The starting design is a 65-residue minibinder against the protein AF-9 homolog from Hamiltosporidium. Every structure described here, and every gain, loss or lack of change in binding, is a computational estimate rather than a measurement.

Target sequence: MKRVENVNLTRKITIVSSSIPLTPEEQLENTPATHKWTIYIKSPTDTPLDYISTVTYKLHDTFITPLVETKYPFVLTETGWGEFNINVRISFIDINEKPISLNHFLRLYNENGESGCTNETHDEIIFRSPCNDLYRSLMENDIKEDNLTEKEEEEGYNIDNAIEYMLKQFE

Starting binder sequence: MRETETARERKAYLRARKRIFLSMVRRLTGDEELVREFESMDFSGREFLEAFPRLKEKVEEKKRQ

In silico complex, binder last:
């Protein structure tokens, strides 16, 4: 397994869920569900998602099949009655790269308690010295990305250095 | 350090590390004002680079007491 050294890349990701209330006819067929909802991921900067192989959604344990693996376009549609956290696991096209997980809260009601809601979770994936196949895919889509990781890396370096110094003072 | 993580995970890690650092400042100096100075500080900026040597002097001074 080979990694590309001295490379830090980021990719923005957004998890979106949209819910609507079921019609009375649908609700009769789907009791006790009250809503239909869809969850998916997207790039807010329109960067291709070709570096992602699968997205696995972990639903509440009350679902018959709570672990759902999806391929592009990474969409899952379900019916339900409750609001809960969905664990979103993103697996990459390089099997040597470990998956990451995010949490997304599924909302069925807006801030005013009205039925139907779209909710978004925004995050970034940070790749440090990615594996060869992943690096190649990321670089094929050399699209303008906000690359502010240098400041975050400097912050981390400074904090770790400071802690190391302070630890020695207790000896 | 993890090869792949989310920005939220990274920020949480840095906050936890900063909290540990601040605890050490409090324990070694007993100076709550100094703790608050570092707590509000951007550790990636020039402010930190200028403040940390002063902290080192304070810690060395306290050790001599």
């Amino acid at each position: 397994m080979k990694r590309v050294e001295n490379v830090n890349l980021t990719r923005k990701i957004t998890i979106v869920s949209s819910s609507i209330p079921l019609t009375p006819e649908e609700q009769l067929e789907n009791t006790p569900a009250t809503h239909k909802w869809t969850i998916y991921i997207k790039s807010p900067t329109d960067t291709p998602l070709d570096y992602i192989s699968t997205v696995t959604y972990k639903l509440h344990d009350t679902f018959i099949t709570p672990l759902v693996e999806t391929k592009y376009p990474f969409v899952l549609t379900e019916t339900g009655w409750g609001e809960f956290n969905i664990n979103v696991r993103i697996s990459f096209i390089d099997i040597n790269e470990k998956p990451i997980s995010l949490n997304h809260f599924l909302r069925l009601y807006n801030e005013n308690g009205e039925s139907g809601c779209t909710n978004e979770t925004h995050d970034e994936i940070i790749f440090r010295s990615p594996c060869n196949d992943l690096y190649r895919s990321l670089m094929e889509n050399d699209i303008k990305e906000d690359n502010l990781t240098e400041k975050e890396e400097e912050e981390g370096y400074n904090i770790d250095n400071a802690i190391e110094y302070m630890l020695k003072q207790f000896e | 350090m993890r090869e792949t993580e989310t920005a939220r995970e990274r920020k949480a890690y840095l906050r936890a590390r900063k909290r540990i650092f601040l605890s050490m400042v409090r324990r070694l100096t007993g100076d709550e004002e100094l703790v608050r100075e570092f707590e509000s500080m951007d550790f990636s900026g020039r402010e930190f680079l200028e403040a940390f040597p002063r902290l080192k002097e304070k810690v060395e001074e306290k050790k001599r007491q």

Near its N-terminus, the binder lays a short strand along the target's strands, with backbone hydrogen bonds to target residues D123, E124, I126 and R128. Its first helix, a loop and its third helix surround a target helix that runs from acidic residues such as E152 and E155 to nonpolar ones such as I163, M166 and F170. Apart from the target's R3, residues numbered up to 65 below are the binder's, and higher numbers are the target's. Each trial alters the incumbent, the best design so far, which is initially the starting design.

What happens when L becomes I at position 49 and F becomes P at position 52? Predicted binding is about the same, so the incumbent stays. Both sites are in the third helix, and position 49 has no steady target contact with either side chain. P52 gives up the phenyl ring's contacts with the target's A162 and Y165, while L55 now reaches Y165, which may partly compensate.

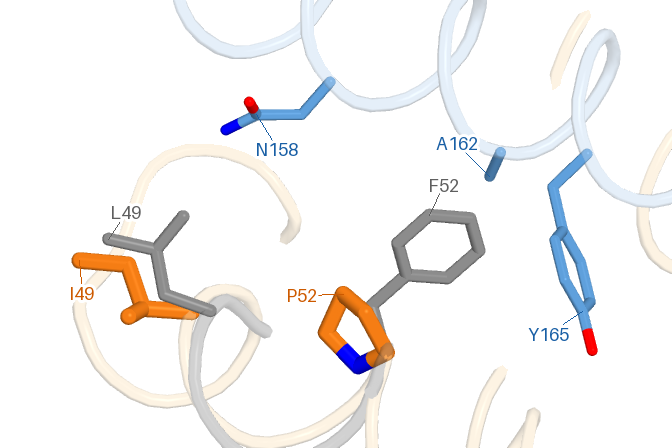
The swaps F to P at position 52 and L to I at position 49 are shown near target N158, A162 and Y165, with old side chains gray, new ones orange and target residues blue. Dashes in these pictures mark polar contacts in a single prediction; a bond that most other predictions lack is treated as absent in the text.

How does the binder fare with R to Y at position 8 and S to Y at position 44? The pair is predicted to leave binding essentially unchanged and is not kept. In the first helix, Y8 retains a backbone hydrogen bond to target D123 but loses arginine's salt bridge there and its bond to the H122 backbone. In the loop, Y44 touches K151 and E154 instead of K151 and E155, and D42 loses its salt bridge to K151. These polar links may be dispensable, or the swaps may offset each other.

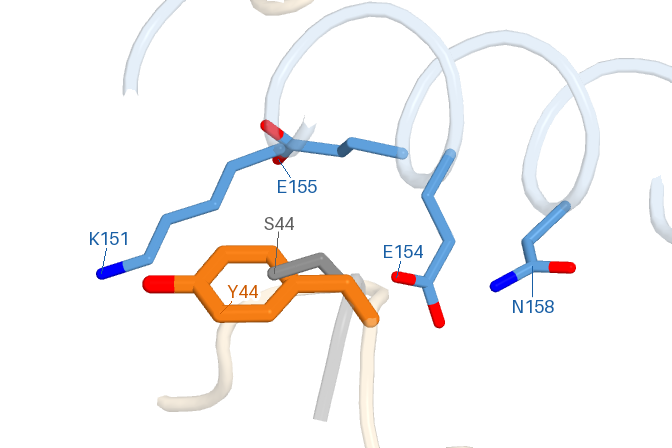
The swap S to Y at position 44 is shown with target K151, E154, E155 and N158.

What does F to W at position 43 do? It is predicted to weaken binding, and the incumbent stands. In the loop, F43 rests against target I159 and hydrogen-bonds to N158 through its backbone. Tryptophan keeps both interactions and also touches E155, N158 and A162. The contacts do not explain the loss, though the larger ring may fit less comfortably.

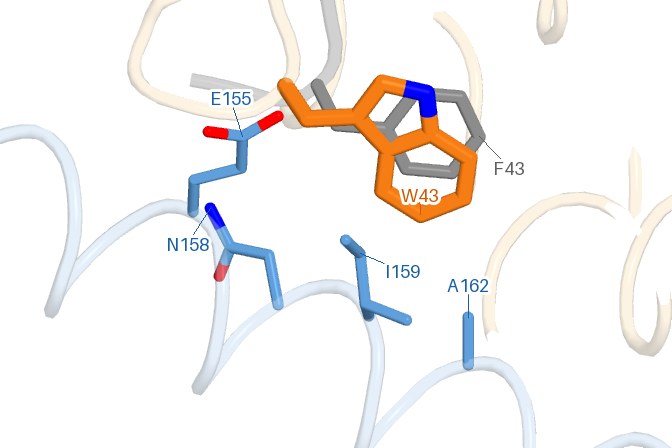
The swap F to W at position 43 is shown with target E155, N158, I159 and A162.

What about F to R at position 43 together with F to S at position 48? This variant is predicted to bind much worse and is dropped. Neither new residue holds a steady contact, so the loop lets go of target N158 and I159, and position 48 in the third helix leaves N158 too. Replacing these rings with polar groups probably removes support from the middle of the interface, though the blame cannot be divided.

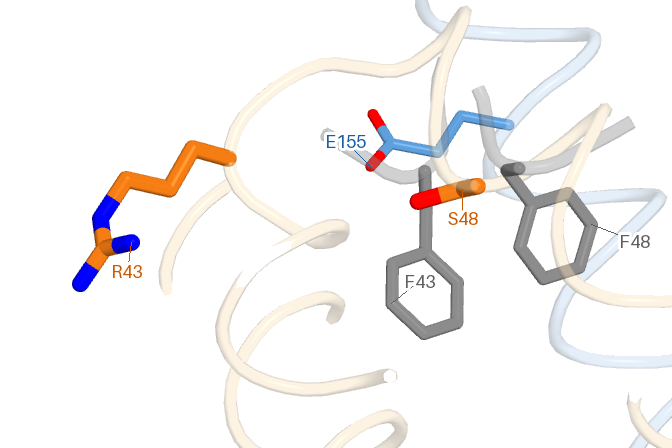
The swaps F to R at position 43 and F to S at position 48 are shown near target E155, with the old binder laid onto the new pose.

What follows from M to Q at position 1 and R to M at position 2? Predicted binding hardly moves, and neither swap is retained. Q1 loses methionine's contact with target R128, and M2 only grazes that residue where R2 made a backbone hydrogen bond. The very tip of the chain seems to contribute little.

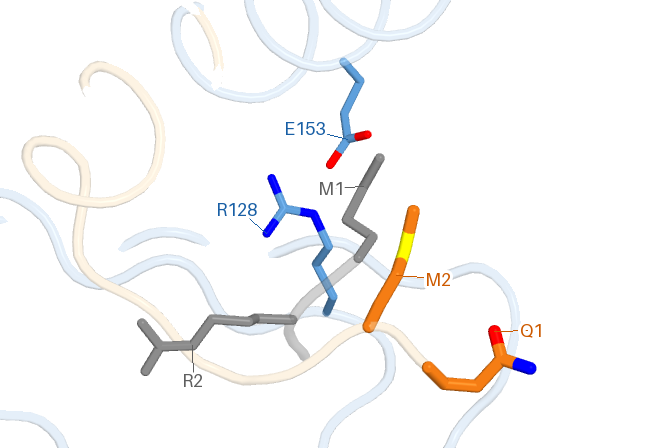
The swaps R to M at position 2 and M to Q at position 1 are shown with target R128 and E153.

Suppose L becomes G at position 14 and M becomes G at position 24? The design is predicted to bind worse, so the incumbent remains. L14 lay against target E155, and M24 against M166, L167 and F170, whereas the glycines scarcely reach the target. Glycine offers no side chain to bury and tends to destabilize helices, so either swap could harm the first helix's fit.

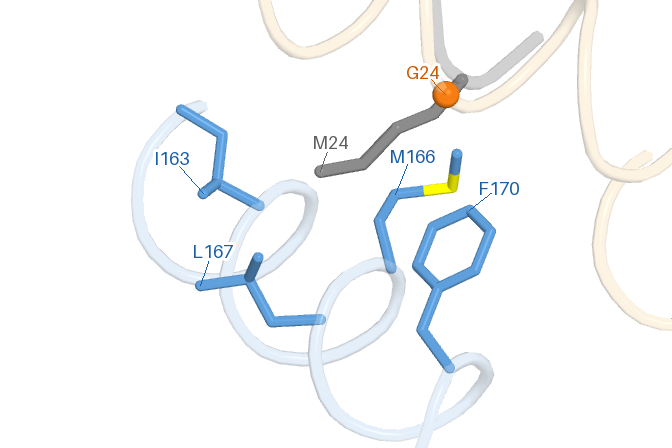
The swap M to G at position 24 is shown with target I163, M166, L167 and F170.

How about L to F at position 55? No real change in binding is predicted, and leucine stays. Either side chain reaches target M166 from the third helix. With the ring in place, F21 loses I163 and V59 loses M166 and Q169, suggesting that the bulk is accommodated without adding useful packing.

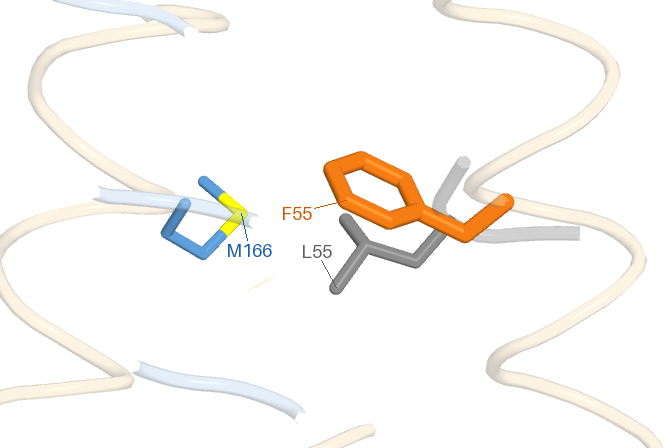
The swap L to F at position 55 is shown with target M166.

What is the effect of F to N at position 21? Binding is predicted to weaken, and the swap is discarded. From the first helix, F21 covers the target's A162, I163 and M166, while asparagine reaches only A162. A small polar amide is probably a poor cover for this nonpolar patch, even though binder F38 now touches M166.

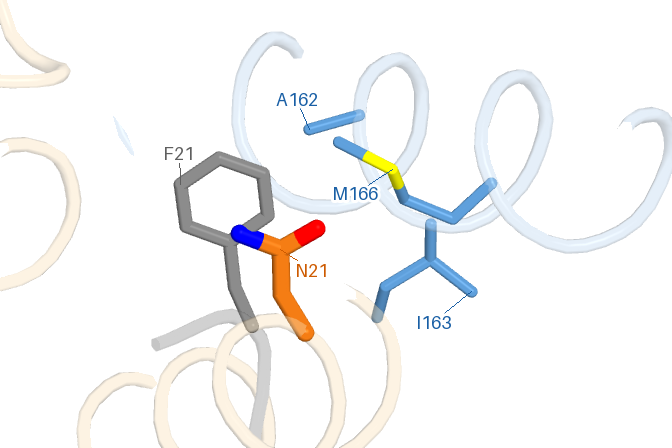
The swap F to N at position 21 is shown with target A162, I163 and M166.

What comes of R to P at position 2 and T to I at position 4? Together they are predicted to strengthen binding, and this design becomes the incumbent. P2 preserves the backbone hydrogen bond to target R128. On the binder's strand, I4 sits against F92, I100 and F127 as threonine did, and trades a hydrogen bond to E97 for simple contact. Isoleucine plausibly suits this largely nonpolar pocket better, and proline may stiffen the terminus, but neither is tested alone.

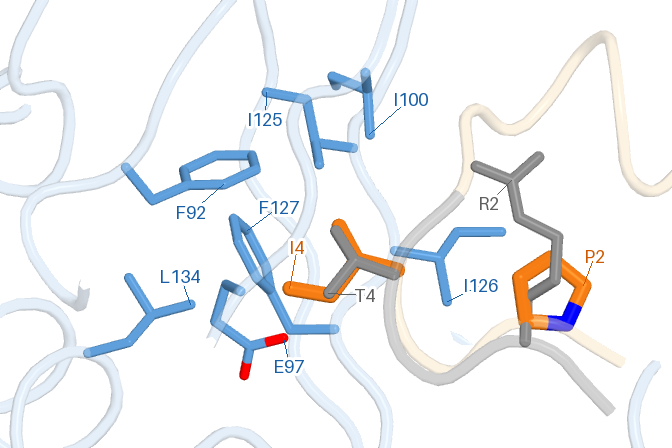
The swaps T to I at position 4 and R to P at position 2 are shown with target residues including F92, E97, I100 and F127.

Where do R to N at position 10 and F to L at position 48 lead? The variant is predicted to bind far worse and is set aside. The pose shifts: R10 had lain against target I126 and hydrogen-bonded to the E152 backbone, but N10 merely brushes D146 and L148. L48 still touches N158. Asparagine may be too short to span the target's strand and helix, although the lost ring at position 48 could also matter.

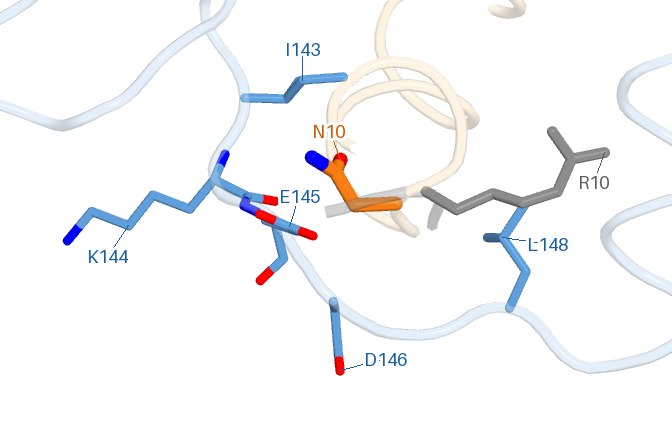
The swap R to N at position 10 is shown near target D146 and L148, with the old binder laid onto the new pose.

And if E becomes P at position 5 while L becomes I at position 14? A large weakening of binding is predicted, leaving the incumbent in place. E5 paired its backbone with target I126 and formed a salt bridge with R128. P5 does neither, the pose shifts, and P2 and E3 lose their backbone bonds to R128. I14 keeps E155 but loses the I159 contact that leucine makes in the incumbent. Proline has no backbone NH to donate, so broken strand pairing is the likelier cause.

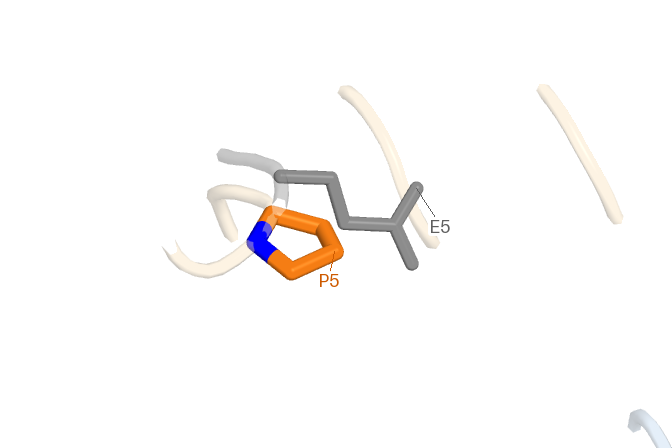
The swap E to P at position 5 is shown with the old binder laid onto the new pose and no target residue near enough to draw.

What does K to R at position 11 bring? The binder is predicted to bind better and takes over as the incumbent. Lysine at this first-helix site had no steady target contact, whereas arginine forms a salt bridge with E152. Both are positive, so the gain probably comes from the reach and hydrogen-bonding geometry of the guanidinium group.

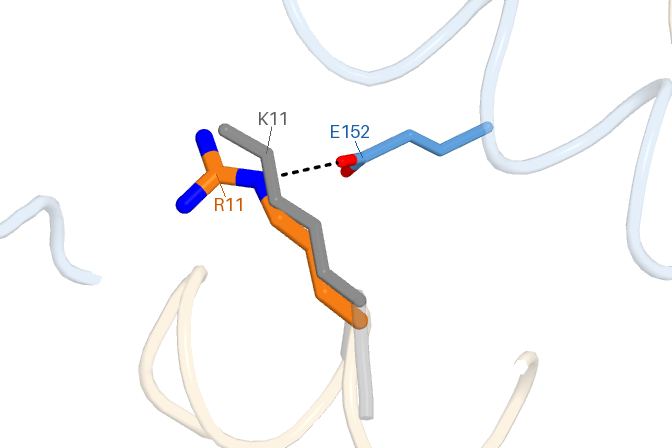
The swap K to R at position 11 is shown with target E152.

How do R to F at position 10 and V to I at position 59 play out? They are predicted to strengthen binding, and both pass into the new incumbent. F10 lies against target I126, E152 and E153, giving up arginine's salt bridge to E153 and hydrogen bond to E152 but removing a positive charge close to R128. In the third helix, I59 keeps Q169 and loses M166. Elsewhere, R11 adds a salt bridge to E124, Y13 hydrogen-bonds to D160, and I20 meets I163. A neutral ring may suit the gap between strand and helix, though the credit belongs to the pair.

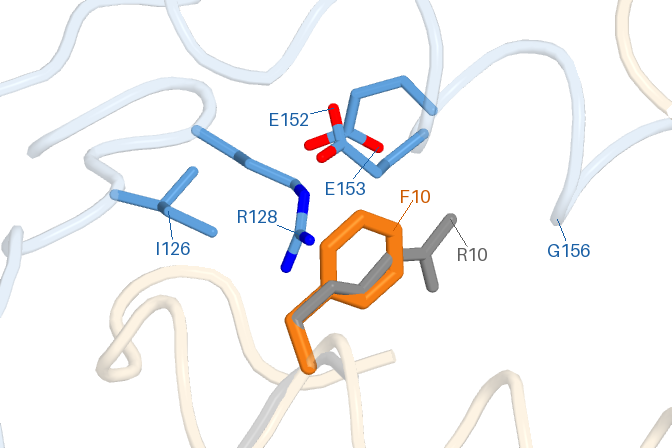
The swap R to F at position 10 is shown with target I126, R128, E152, E153 and G156.

What happens with L to F at position 28? Predicted binding stays about level, so leucine is retained. From the first helix, both side chains touch target M166, Q169 and F170. The ring finds no new partner, and the Y13 bond to D160 and the L55 contact with M166 disappear, so extra size seems to offer nothing here.

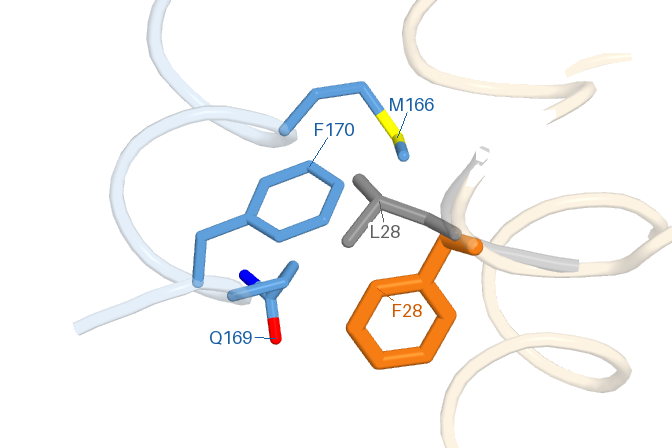
The swap L to F at position 28 is shown with target M166, Q169 and F170.

What results from K to F at position 18 and M to F at position 24? The design is predicted to bind much worse and is not adopted. In the first helix, F18 settles against target I159, which lysine only grazed, and F24 touches the same I163, M166, L167 and F170 as methionine. Farther off, P2 and R8 lose hydrogen bonds to R128 and H122. The local contacts do not account for so large a loss, but rigid rings might displace the helix enough to disturb the strand end.

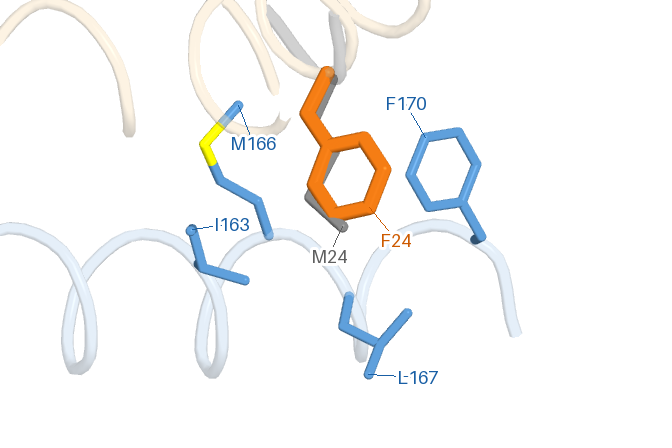
The swap M to F at position 24 is shown with target I163, M166, L167 and F170, with the old binder laid onto the new pose.

What about I to Y at position 4 with R to K at position 11? This pair is predicted to weaken binding sharply, and the incumbent holds. The variant cannot be placed on the target with confidence, so its contacts are unknown. It replaces the isoleucine nestled among target F92, E97, I100 and F127, and the arginine bridging to E124 and E152. Earlier designs docked with K11, which points to tyrosine being too bulky for the pocket, although this trial cannot separate the swaps.

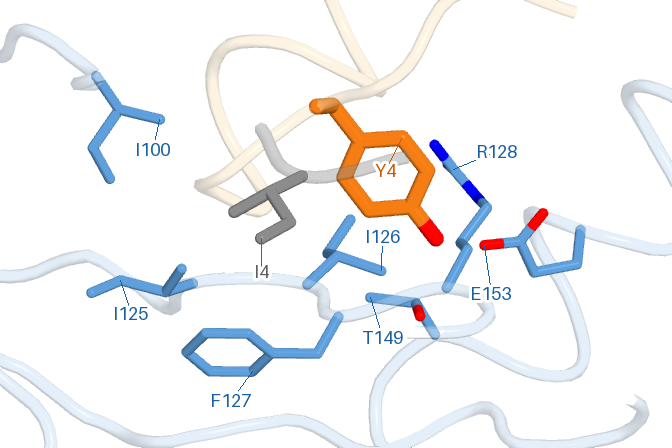
The swap I to Y at position 4 is shown near target I100, I125, I126 and F127, with the variant laid onto the earlier design's pose.

The best design overall carries R to P at position 2, T to I at position 4, R to F at position 10, K to R at position 11 and V to I at position 59. It is predicted to bind far better than the start, with a confidently modelled interface.

Final binder sequence: MPEIETAREFRAYLRARKRIFLSMVRRLTGDEELVREFESMDFSGREFLEAFPRLKEKIEEKKRQ

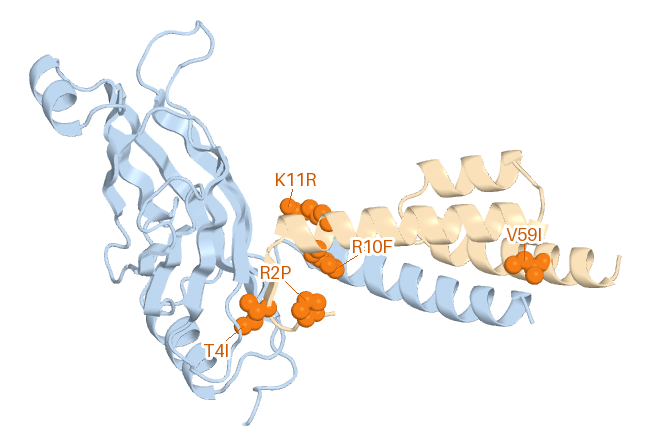
The whole final complex is shown with the target pale blue, the binder pale orange and the side chains that differ from the start as orange spheres.

For this target, the predictions favor a binder strand whose backbone pairs with I126 and R128, with a compact nonpolar side chain such as isoleucine at position 4 facing F92, I100 and F127. They favor arginine at position 11 beside the target's acidic E124 and E152 and, on evidence from a paired swap, phenylalanine at position 10 against I126. Along the target helix, they favor phenylalanine at positions 21 and 43 over the nonpolar surface from I159 to M166, and, less certainly, keeping L14, M24 and F48. Larger rings at positions 28 and 55 bring no predicted gain. The predictions argue against asparagine at position 21 and tryptophan at position 43. From paired swaps, they also caution against proline within the strand, tyrosine at position 4, asparagine at position 10, arginine at position 43, glycines in the first helix, and phenylalanines at positions 18 and 24 together.